User: What surface does this minibinder cover on its target, an SRPBCC family protein?

Target: MSVQRLERVQRIARPRDEVFAFFERAENLERITPAFLRFSIVTPLPIEMREGATIDYRLSLFGVPLRWRTRIDRYEPRDSFVDMQVRGPYRLWRHTHTFEDVEGGTEMRDVVEYEVPFGPLGTLARWLFVSRTLERIFDHRAASIAEIFEA

Starting binder: DDEEEDAEYEAQRHLMVAMMIAMNPKLLKAFKKTVRKLKKEASGEDAENLQELLEILEIAEKGDLEGFKAALAEKLKDKRFQKVMKEALERVGQ

Co-folded model of the target and the binder:
């Protein structure tokens, strides 16, 4: 079994506090998620972001409606947070968000560590579908973030 | 409760992977081959469940992905069916 890693880095020409404030409001996740996922937050809003907070979502992958529950496992205001899958489609899903001051703004980094279910077949399916889908999701996310912060 | 919720999440996980298999003819063919091997090794209810899985996979082979999804989702409510399907999914590619 192998854990896979996706890493994206994006520079945003805004102060770190402003960028972090956007991401700590869970409702903003819907604004940066592509329409094909049919993504919605089920947990009543607003959500208080802190260690131990859980968030329930609905989405659709590969024609299958799914429920997904994550938990905030680490929360460092203005610096970073980690969300982990508690229940959902992956064997492992851990998403680390970091925000650093850089010249001219903020460098935001996403690191996703994930493992697909079901051994060798899951690995083959990852090559054909999951990794491509994750790239599409994070490409859309990056474009949406750029548009939101440039306006 | 937690056990019932875990079973529901596991069923959706199975269904998601099955849809990915069904959308690729090479993967579907390989998965059917594995299911046939397991059926030969099985007896009783497990062999019956694996035969039902083969019949459901034939729906996907005919190009009816919605019918495949519906039939499989119904069977995945049964934990014994889910168990034999999990074994097949883990066995393919070995």
């Amino acid at each position: 079994m192998s854990v896979q890693r996706l890493e994206r880095v994006q520079r945003i020409a805004r102060p770190r506090d402003e960028v972090f404030a956007f991401f700590e409001r869970a409702e903003n996740l819907e604004r940066i998620t592509p329409a094909f996922l049919r993504f919605s937050i089920v947990t009543p809003l607003p959500i208080e972001m802190r260690e131990g907070a859980t968030i329930d979502y609905r989405l659709s992958l590969f024609g299958v409606p799914l429920r997904w529950r994550t938990r905030i496992d680490r929360y460092e205001p203005r610096d970073s947070f980690v969300d982990m899958q508690v229940r959902g489609p992956y064997r492992l899903w851990r998403h680390t968000h970091t925000f650093e001051d850089v010249e001219g703004g903020t460098e935001m980094r996403d690191v996703v560590e994930y493992e697909v279910p079901f051994g060798p077949l899951g690995t083959l399916a990852r090559w054909l579908f999951v990794s491509r889908t994750l790239e599409r999701i994070f490409d859309h996310r990056a474009a949406s973030i750029a548009e939101i912060f440039e306006a | 409760d937690d056990e019932e919720e875990d079973a529901e999440y596991e069923a959706q996980r199975h269904l998601m992977v099955a849809m990915m298999i069904a959308m690729n003819p090479k993967l579907l063919k390989a998965f059917k081959k594995t299911v046939r091997k397991l059926k030969k090794e099985a007896s009783g209810e497990d062999a019956e469940n694996l035969q039902e899985l083969l019949e459901i996979l034939e729906i996907a082979e005919k190009g009816d992905l919605e019918g495949f999804k519906a039939a499989l989702a119904e069977k995945l409510k049964d934990k014994r069916f889910q168990k034999v399907m999990k074994e097949a999914l883990e066995r393919v590619g070995q």

Reply: It covers a hydrophobic patch, including target F62, V64, L66, F118 and L121, bordered by target R67, R69 and R87. Binder helix 1 makes most of the contacts, helped by helix 5. All structures and outcomes here are computed, not measured.

User: What do the binder substitutions F31L and L89F do together?

Reply: F31 in helix 2 has no steady target contact, while L89 in helix 5 rests against target F118. The design ranks about the same, so the start is retained. F89 meets the same partner, and L31 stays off the interface.

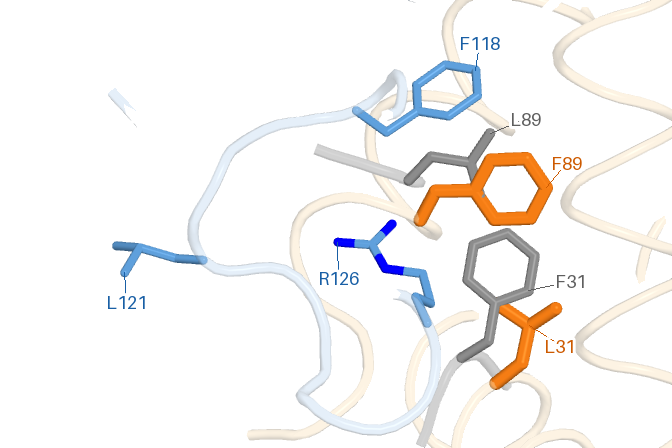
L89F and F31L are shown with target F118, L121 and R126, with old side chains gray, new ones orange and target residues blue. Each close-up shows one of several predicted models, with close polar atoms joined by dashes; the text goes by what most predictions agree on, which may be fewer bonds.

User: What about Y9R with M16Y, in helix 1?

Reply: Y9 lies against target R67, R87 and G88, and M16 against target L61, F62, L66 and P89. This design ranks lower than the start. Y16 keeps hydrophobic partners, but R9 puts positive charge beside target R87, and salt bridges to target R67 and R69 disappear. Repulsion is plausible, though either substitution could be responsible.

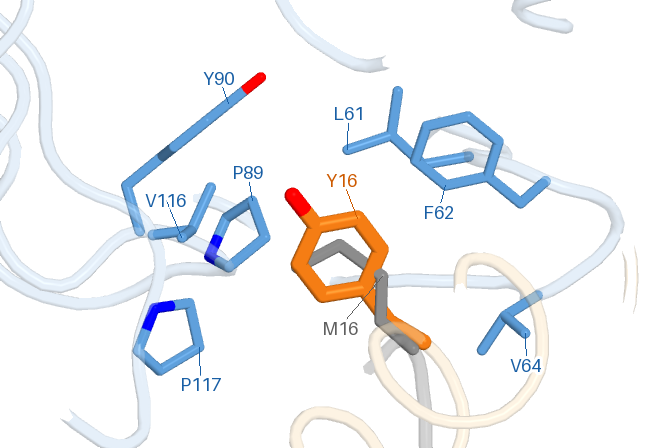
M16Y is shown with target L61, F62, V64 and P89.

User: And V17Y with L57A?

Reply: V17 in helix 1 touches target P117 and F118; L57 in helix 3 has no steady target partner. The pair ranks higher and is carried forward. Y17 adds contacts with target V116 and A125 and a hydrogen bond to the target P89 backbone. Its long, hydroxyl-tipped ring probably explains the gain, although A57, still off the interface, may contribute.

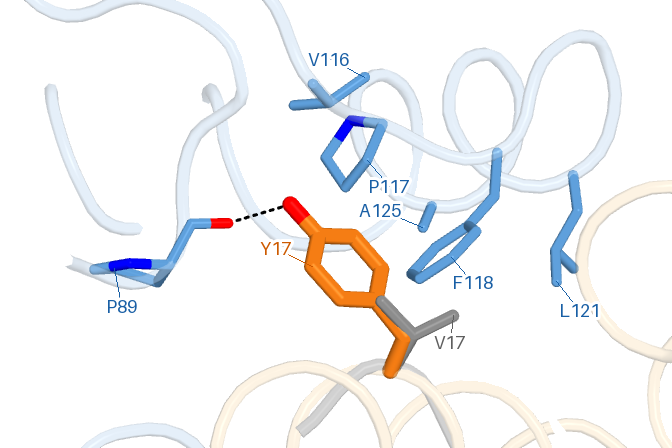
V17Y is shown with target P89, V116, F118 and A125.

User: How does E5D with Y17R fare?

Reply: E5 in helix 1 forms a salt bridge with target R69, and Y17 holds the contacts just described. The design ranks far lower than the best design so far. D5 pairs with target R67 and R69, but R17 loses target P89, V116 and A125, and binder R13 also loses contacts. Removing the ring is the likelier cause.

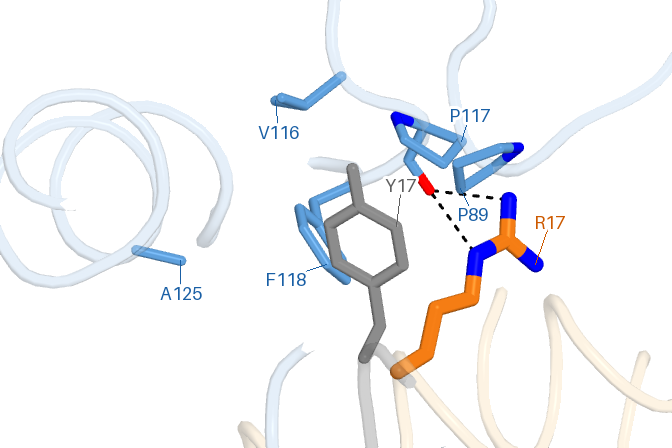
Y17R appears beside target P89, P117 and F118.

User: What does I21A do alone?

Reply: I21 in helix 1 leans on target L121. The substitution is predicted to be beneficial and is kept. A21 only grazes that leucine, while binder N24 gains contact with target L128. A smaller side chain may let the neighbouring loop settle against the target helix.

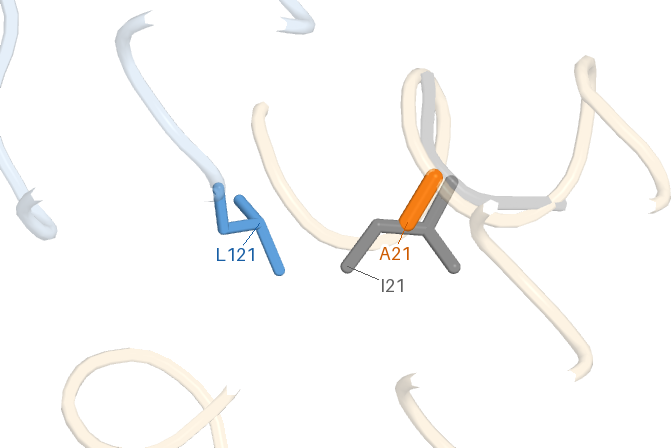
I21A appears beside target L121.

User: And M19R?

Reply: M19 in helix 1 sits against target V64. This design ranks far lower. R19 still reaches that valine, but binder M23 loses target F62 and binder Q94 loses target P120. A charge is probably poorly accommodated on this nonpolar surface.

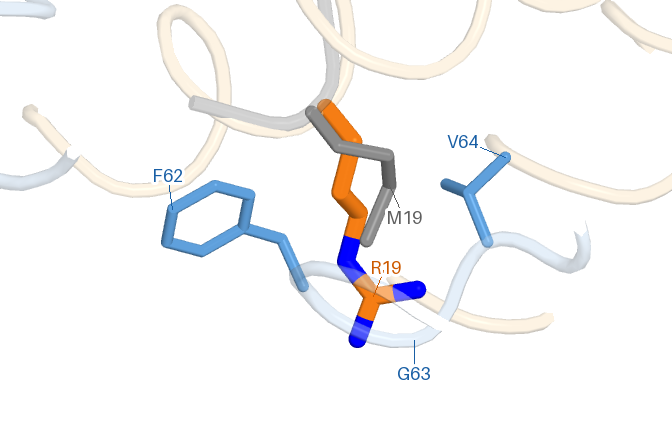
M19R is drawn with target F62, G63 and V64.

User: What happens with L89I and G93W?

Reply: L89 now touches target F118 and L121, and loop residue G93 brushes target P120. The pair is predicted to be strongly deleterious. I89 retains only target F118, W93 makes just glancing contacts, and binder R13 and H14 both lose target F118. Either the branched isoleucine or the bulky tryptophan could disturb the packing.

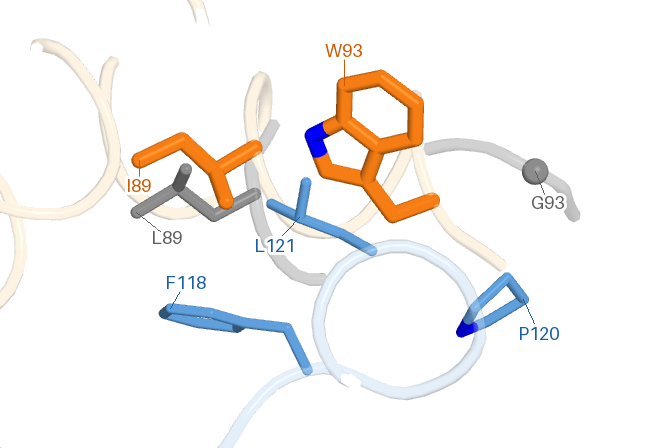
G93W and L89I are drawn with target F118, P120 and L121.

User: How about V92F?

Reply: V92, in the binder's terminal loop, contacts target L121. The design ranks lower. F92 reaches target P120 and L124 as well, while binder Q94 loses target P120. These contacts do not clearly explain the drop.

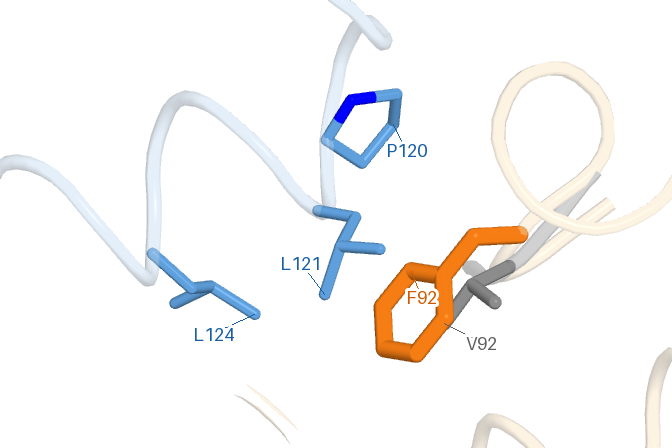
V92F is shown with target P120, L121 and L124.

User: What about A30L with L89F?

Reply: A30 in helix 2 lacks a steady target contact; L89 lies against target F118 and L121. The design ranks higher and becomes the best design so far. F89 keeps both partners and adds a backbone-to-backbone hydrogen bond with target L121. L30 skims target L124, while binder N24 and L27 gain target F129 and L121, respectively. Since L89F with F31L is neutral, the gain may depend on L30 or on the substitutions already kept.

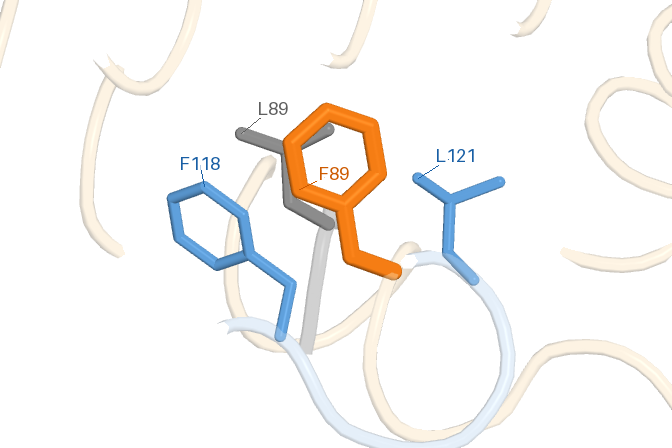
L89F is shown with target F118 and L121.

User: What does D6V do?

Reply: D6 in helix 1 forms a salt bridge with target R87. The substitution is predicted to be neutral and is not kept. V6 hardly reaches the arginine, suggesting that this bridge contributes little.

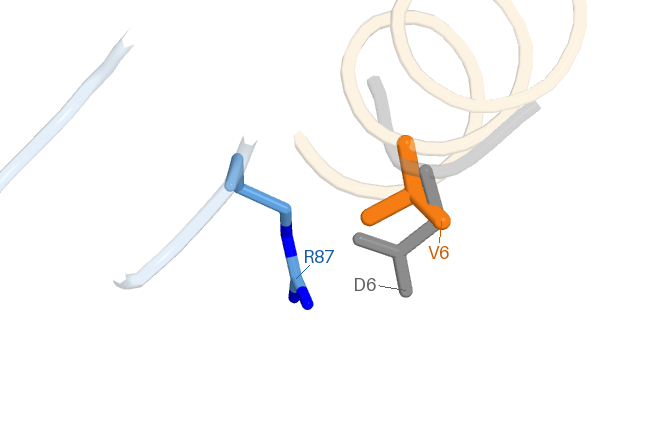
D6V appears beside target R87.

User: And Q12E with A21F?

Reply: Q12 in helix 1 touches target L66 and R67, hydrogen bonding to the latter's backbone; A21 grazes target L121. The pair ranks far lower. E12 keeps its contacts and adds a salt bridge with target R67, while F21 presses on target L121 and binder N24 loses target L128 and F129. Crowding at position 21 would fit the benefit of alanine there, though E12 may share the blame.

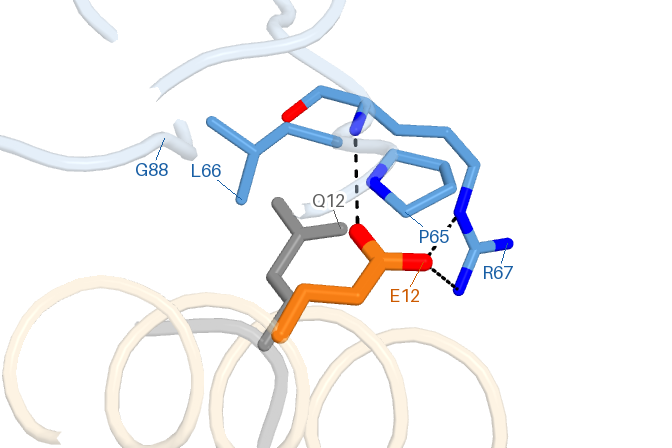
Q12E appears beside target L66 and R67.

User: How do L15F and M16L fare?

Reply: In helix 1, L15 touches target V64, and M16 touches target L61, F62, L66 and P89. The ranking is essentially unchanged, so neither is kept. F15 stays on target V64, and L16 meets target L61, V64 and L66. This patch seems to tolerate some exchange of hydrophobic shapes.

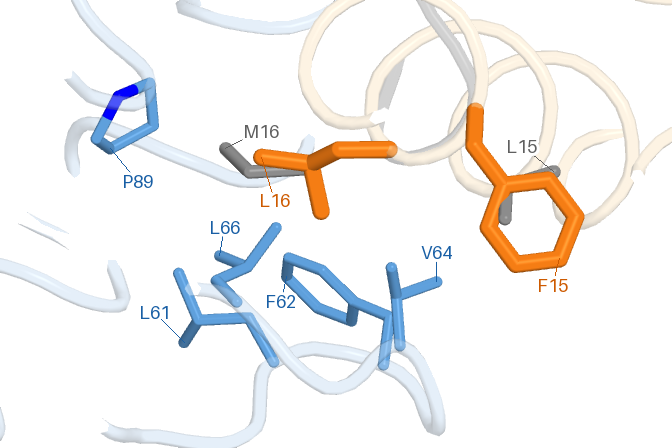
M16L and L15F are drawn with target L61, F62, V64 and L66.

User: What about R13L?

Reply: R13 in helix 1 hydrogen bonds to the backbones of target G88 and Y90 and lies along target P89, P117 and F118. The substitution is predicted to be strongly deleterious. L13 touches target L66, P89 and F118, but its side chain cannot donate hydrogen bonds. Binder E5 and E8 also lose their salt bridges, so the arginine probably helps position the helix.

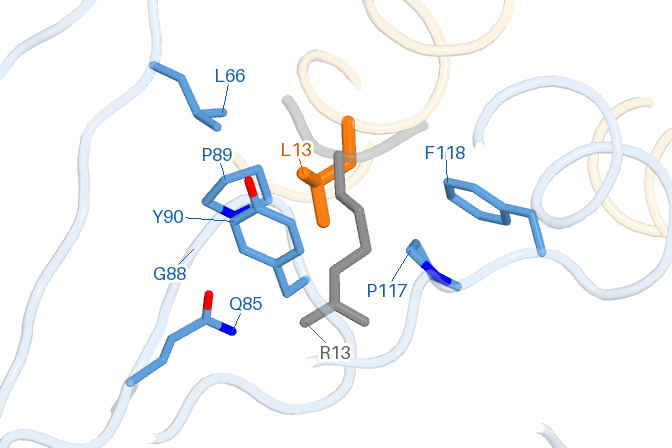
R13L is drawn with target G88, P89, Y90 and F118.

User: And D6Q with Y17L?

Reply: D6 pairs with target R87, while Y17 bonds to the target P89 backbone and touches target V116, P117, F118, G122 and A125. This design ranks far lower. Q6 scarcely meets the arginine, and L17 contacts target F118, L121 and G122 without the hydrogen bond. Given the neutral D6V, losing tyrosine is the likely cause.

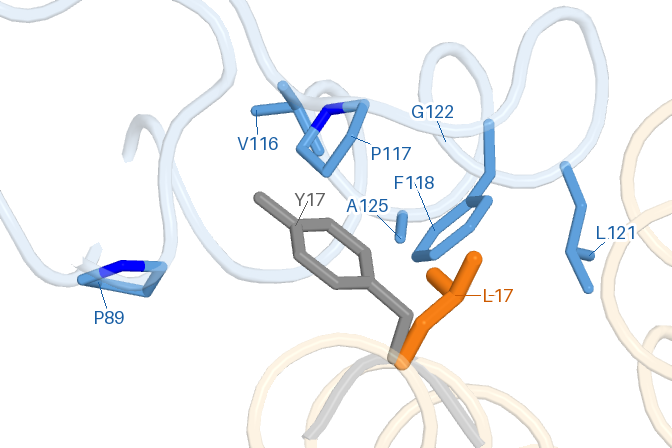
Y17L is shown with target P89, F118, L121 and G122.

User: What does D6N do?

Reply: It replaces the same aspartate that pairs with target R87. The design ranks about level and is not carried forward. N6 hydrogen bonds to that arginine, again suggesting that charge is optional here.

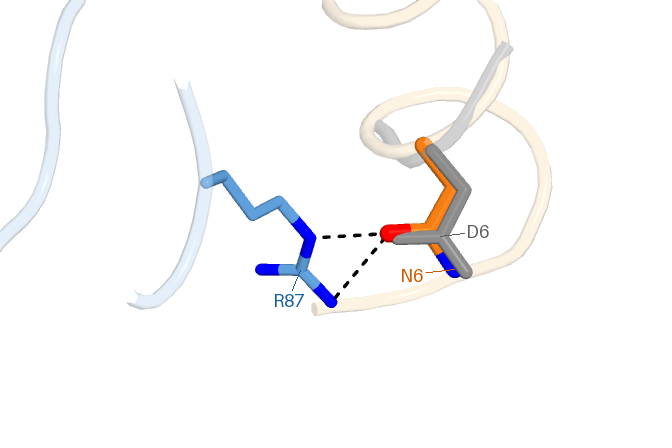
D6N is shown with target R87.

User: How about L27K with E90F?

Reply: L27 in helix 2 rests on target L121 and L124, and E90 in helix 5 on target F118. Together the substitutions are predicted to be strongly deleterious. K27 shifts to target A125, which binder Y17 and M20 lose, and F90 moves to target G119. Lysine may disrupt the hydrophobic packing, but the two effects cannot be separated.

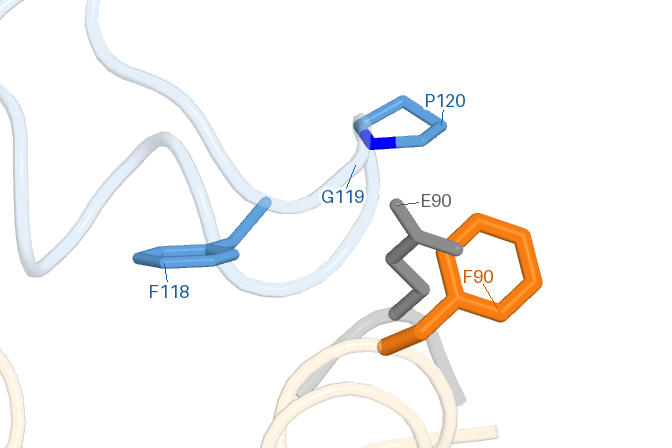
E90F appears beside target F118, G119 and P120.

User: And M20F?

Reply: M20 in helix 1 nestles among target F62, A125, F129 and V130. The design ranks lower. F20 trades the last two for target L124 and L128, and binder Y17 and M23 lose contacts. A rigid ring may fit this space less well than flexible methionine.

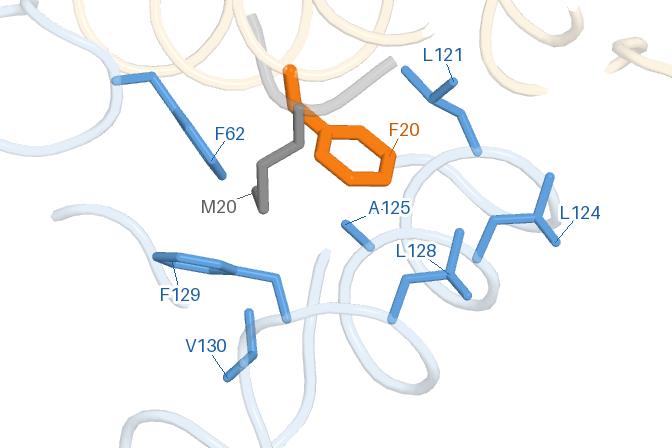
M20F is drawn with target F62, L124, L128, F129 and V130.

User: What happens with Y9W and Q12F?

Reply: Y9 lies against target R67 and R87; Q12 touches target L66 and bonds to the target R67 backbone. The pair ranks far lower. The binder cannot be placed reliably, so its new contacts are unknown. Added bulk and the loss of glutamine's polar group are only possible explanations.

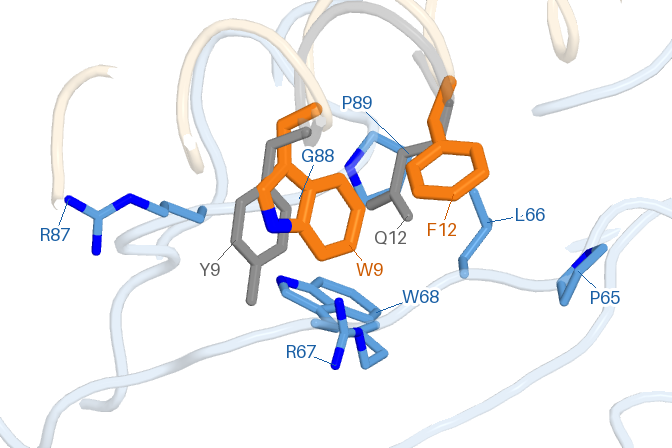
Y9W and Q12F are drawn with target L66, R67 and R87.

User: Which design is best overall?

Reply: The one carrying V17Y, I21A, A30L, L57A and L89F, which ranks far higher than the start and has a confidently predicted interface.

Final binder: DDEEEDAEYEAQRHLMYAMMAAMNPKLLKLFKKTVRKLKKEASGEDAENLQELLEIAEIAEKGDLEGFKAALAEKLKDKRFQKVMKEAFERVGQ

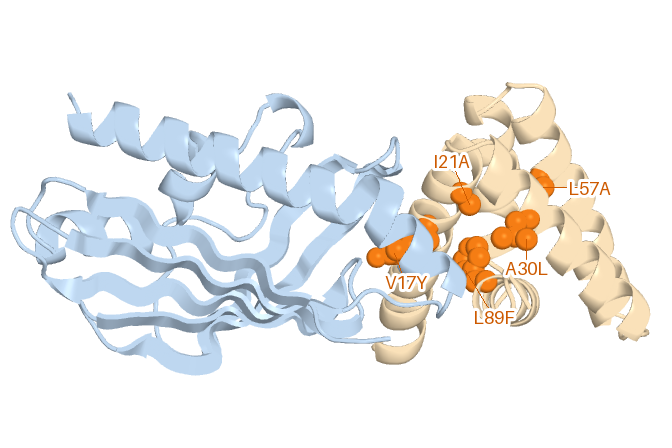
The whole final complex shows the target in pale blue and the binder in pale orange, with side chains that differ from the start as orange spheres.

User: What does this target want from a binder?

Reply: The predictions favor a helix that combines hydrophobic packing with hydrogen bonds to the target backbone, through arginine at binder position 13 and, most likely, tyrosine at 17. Around them, they favor methionine at 19 and 20 and a small residue at 21. Binder L27 and F89 cover target L121, although F89 ranks higher only in a design that also gains L30. Binder positions 15 and 16 accept another hydrophobic pair, and position 6 needs no charge.

They disfavor leucine at binder position 13, arginine at 19, and phenylalanine at 20 or 92. Paired substitutions also caution, less certainly, against replacing binder Y17, adding bulk at 21, placing positive charge at 9 or 27, or combining either W9 with F12 or I89 with W93.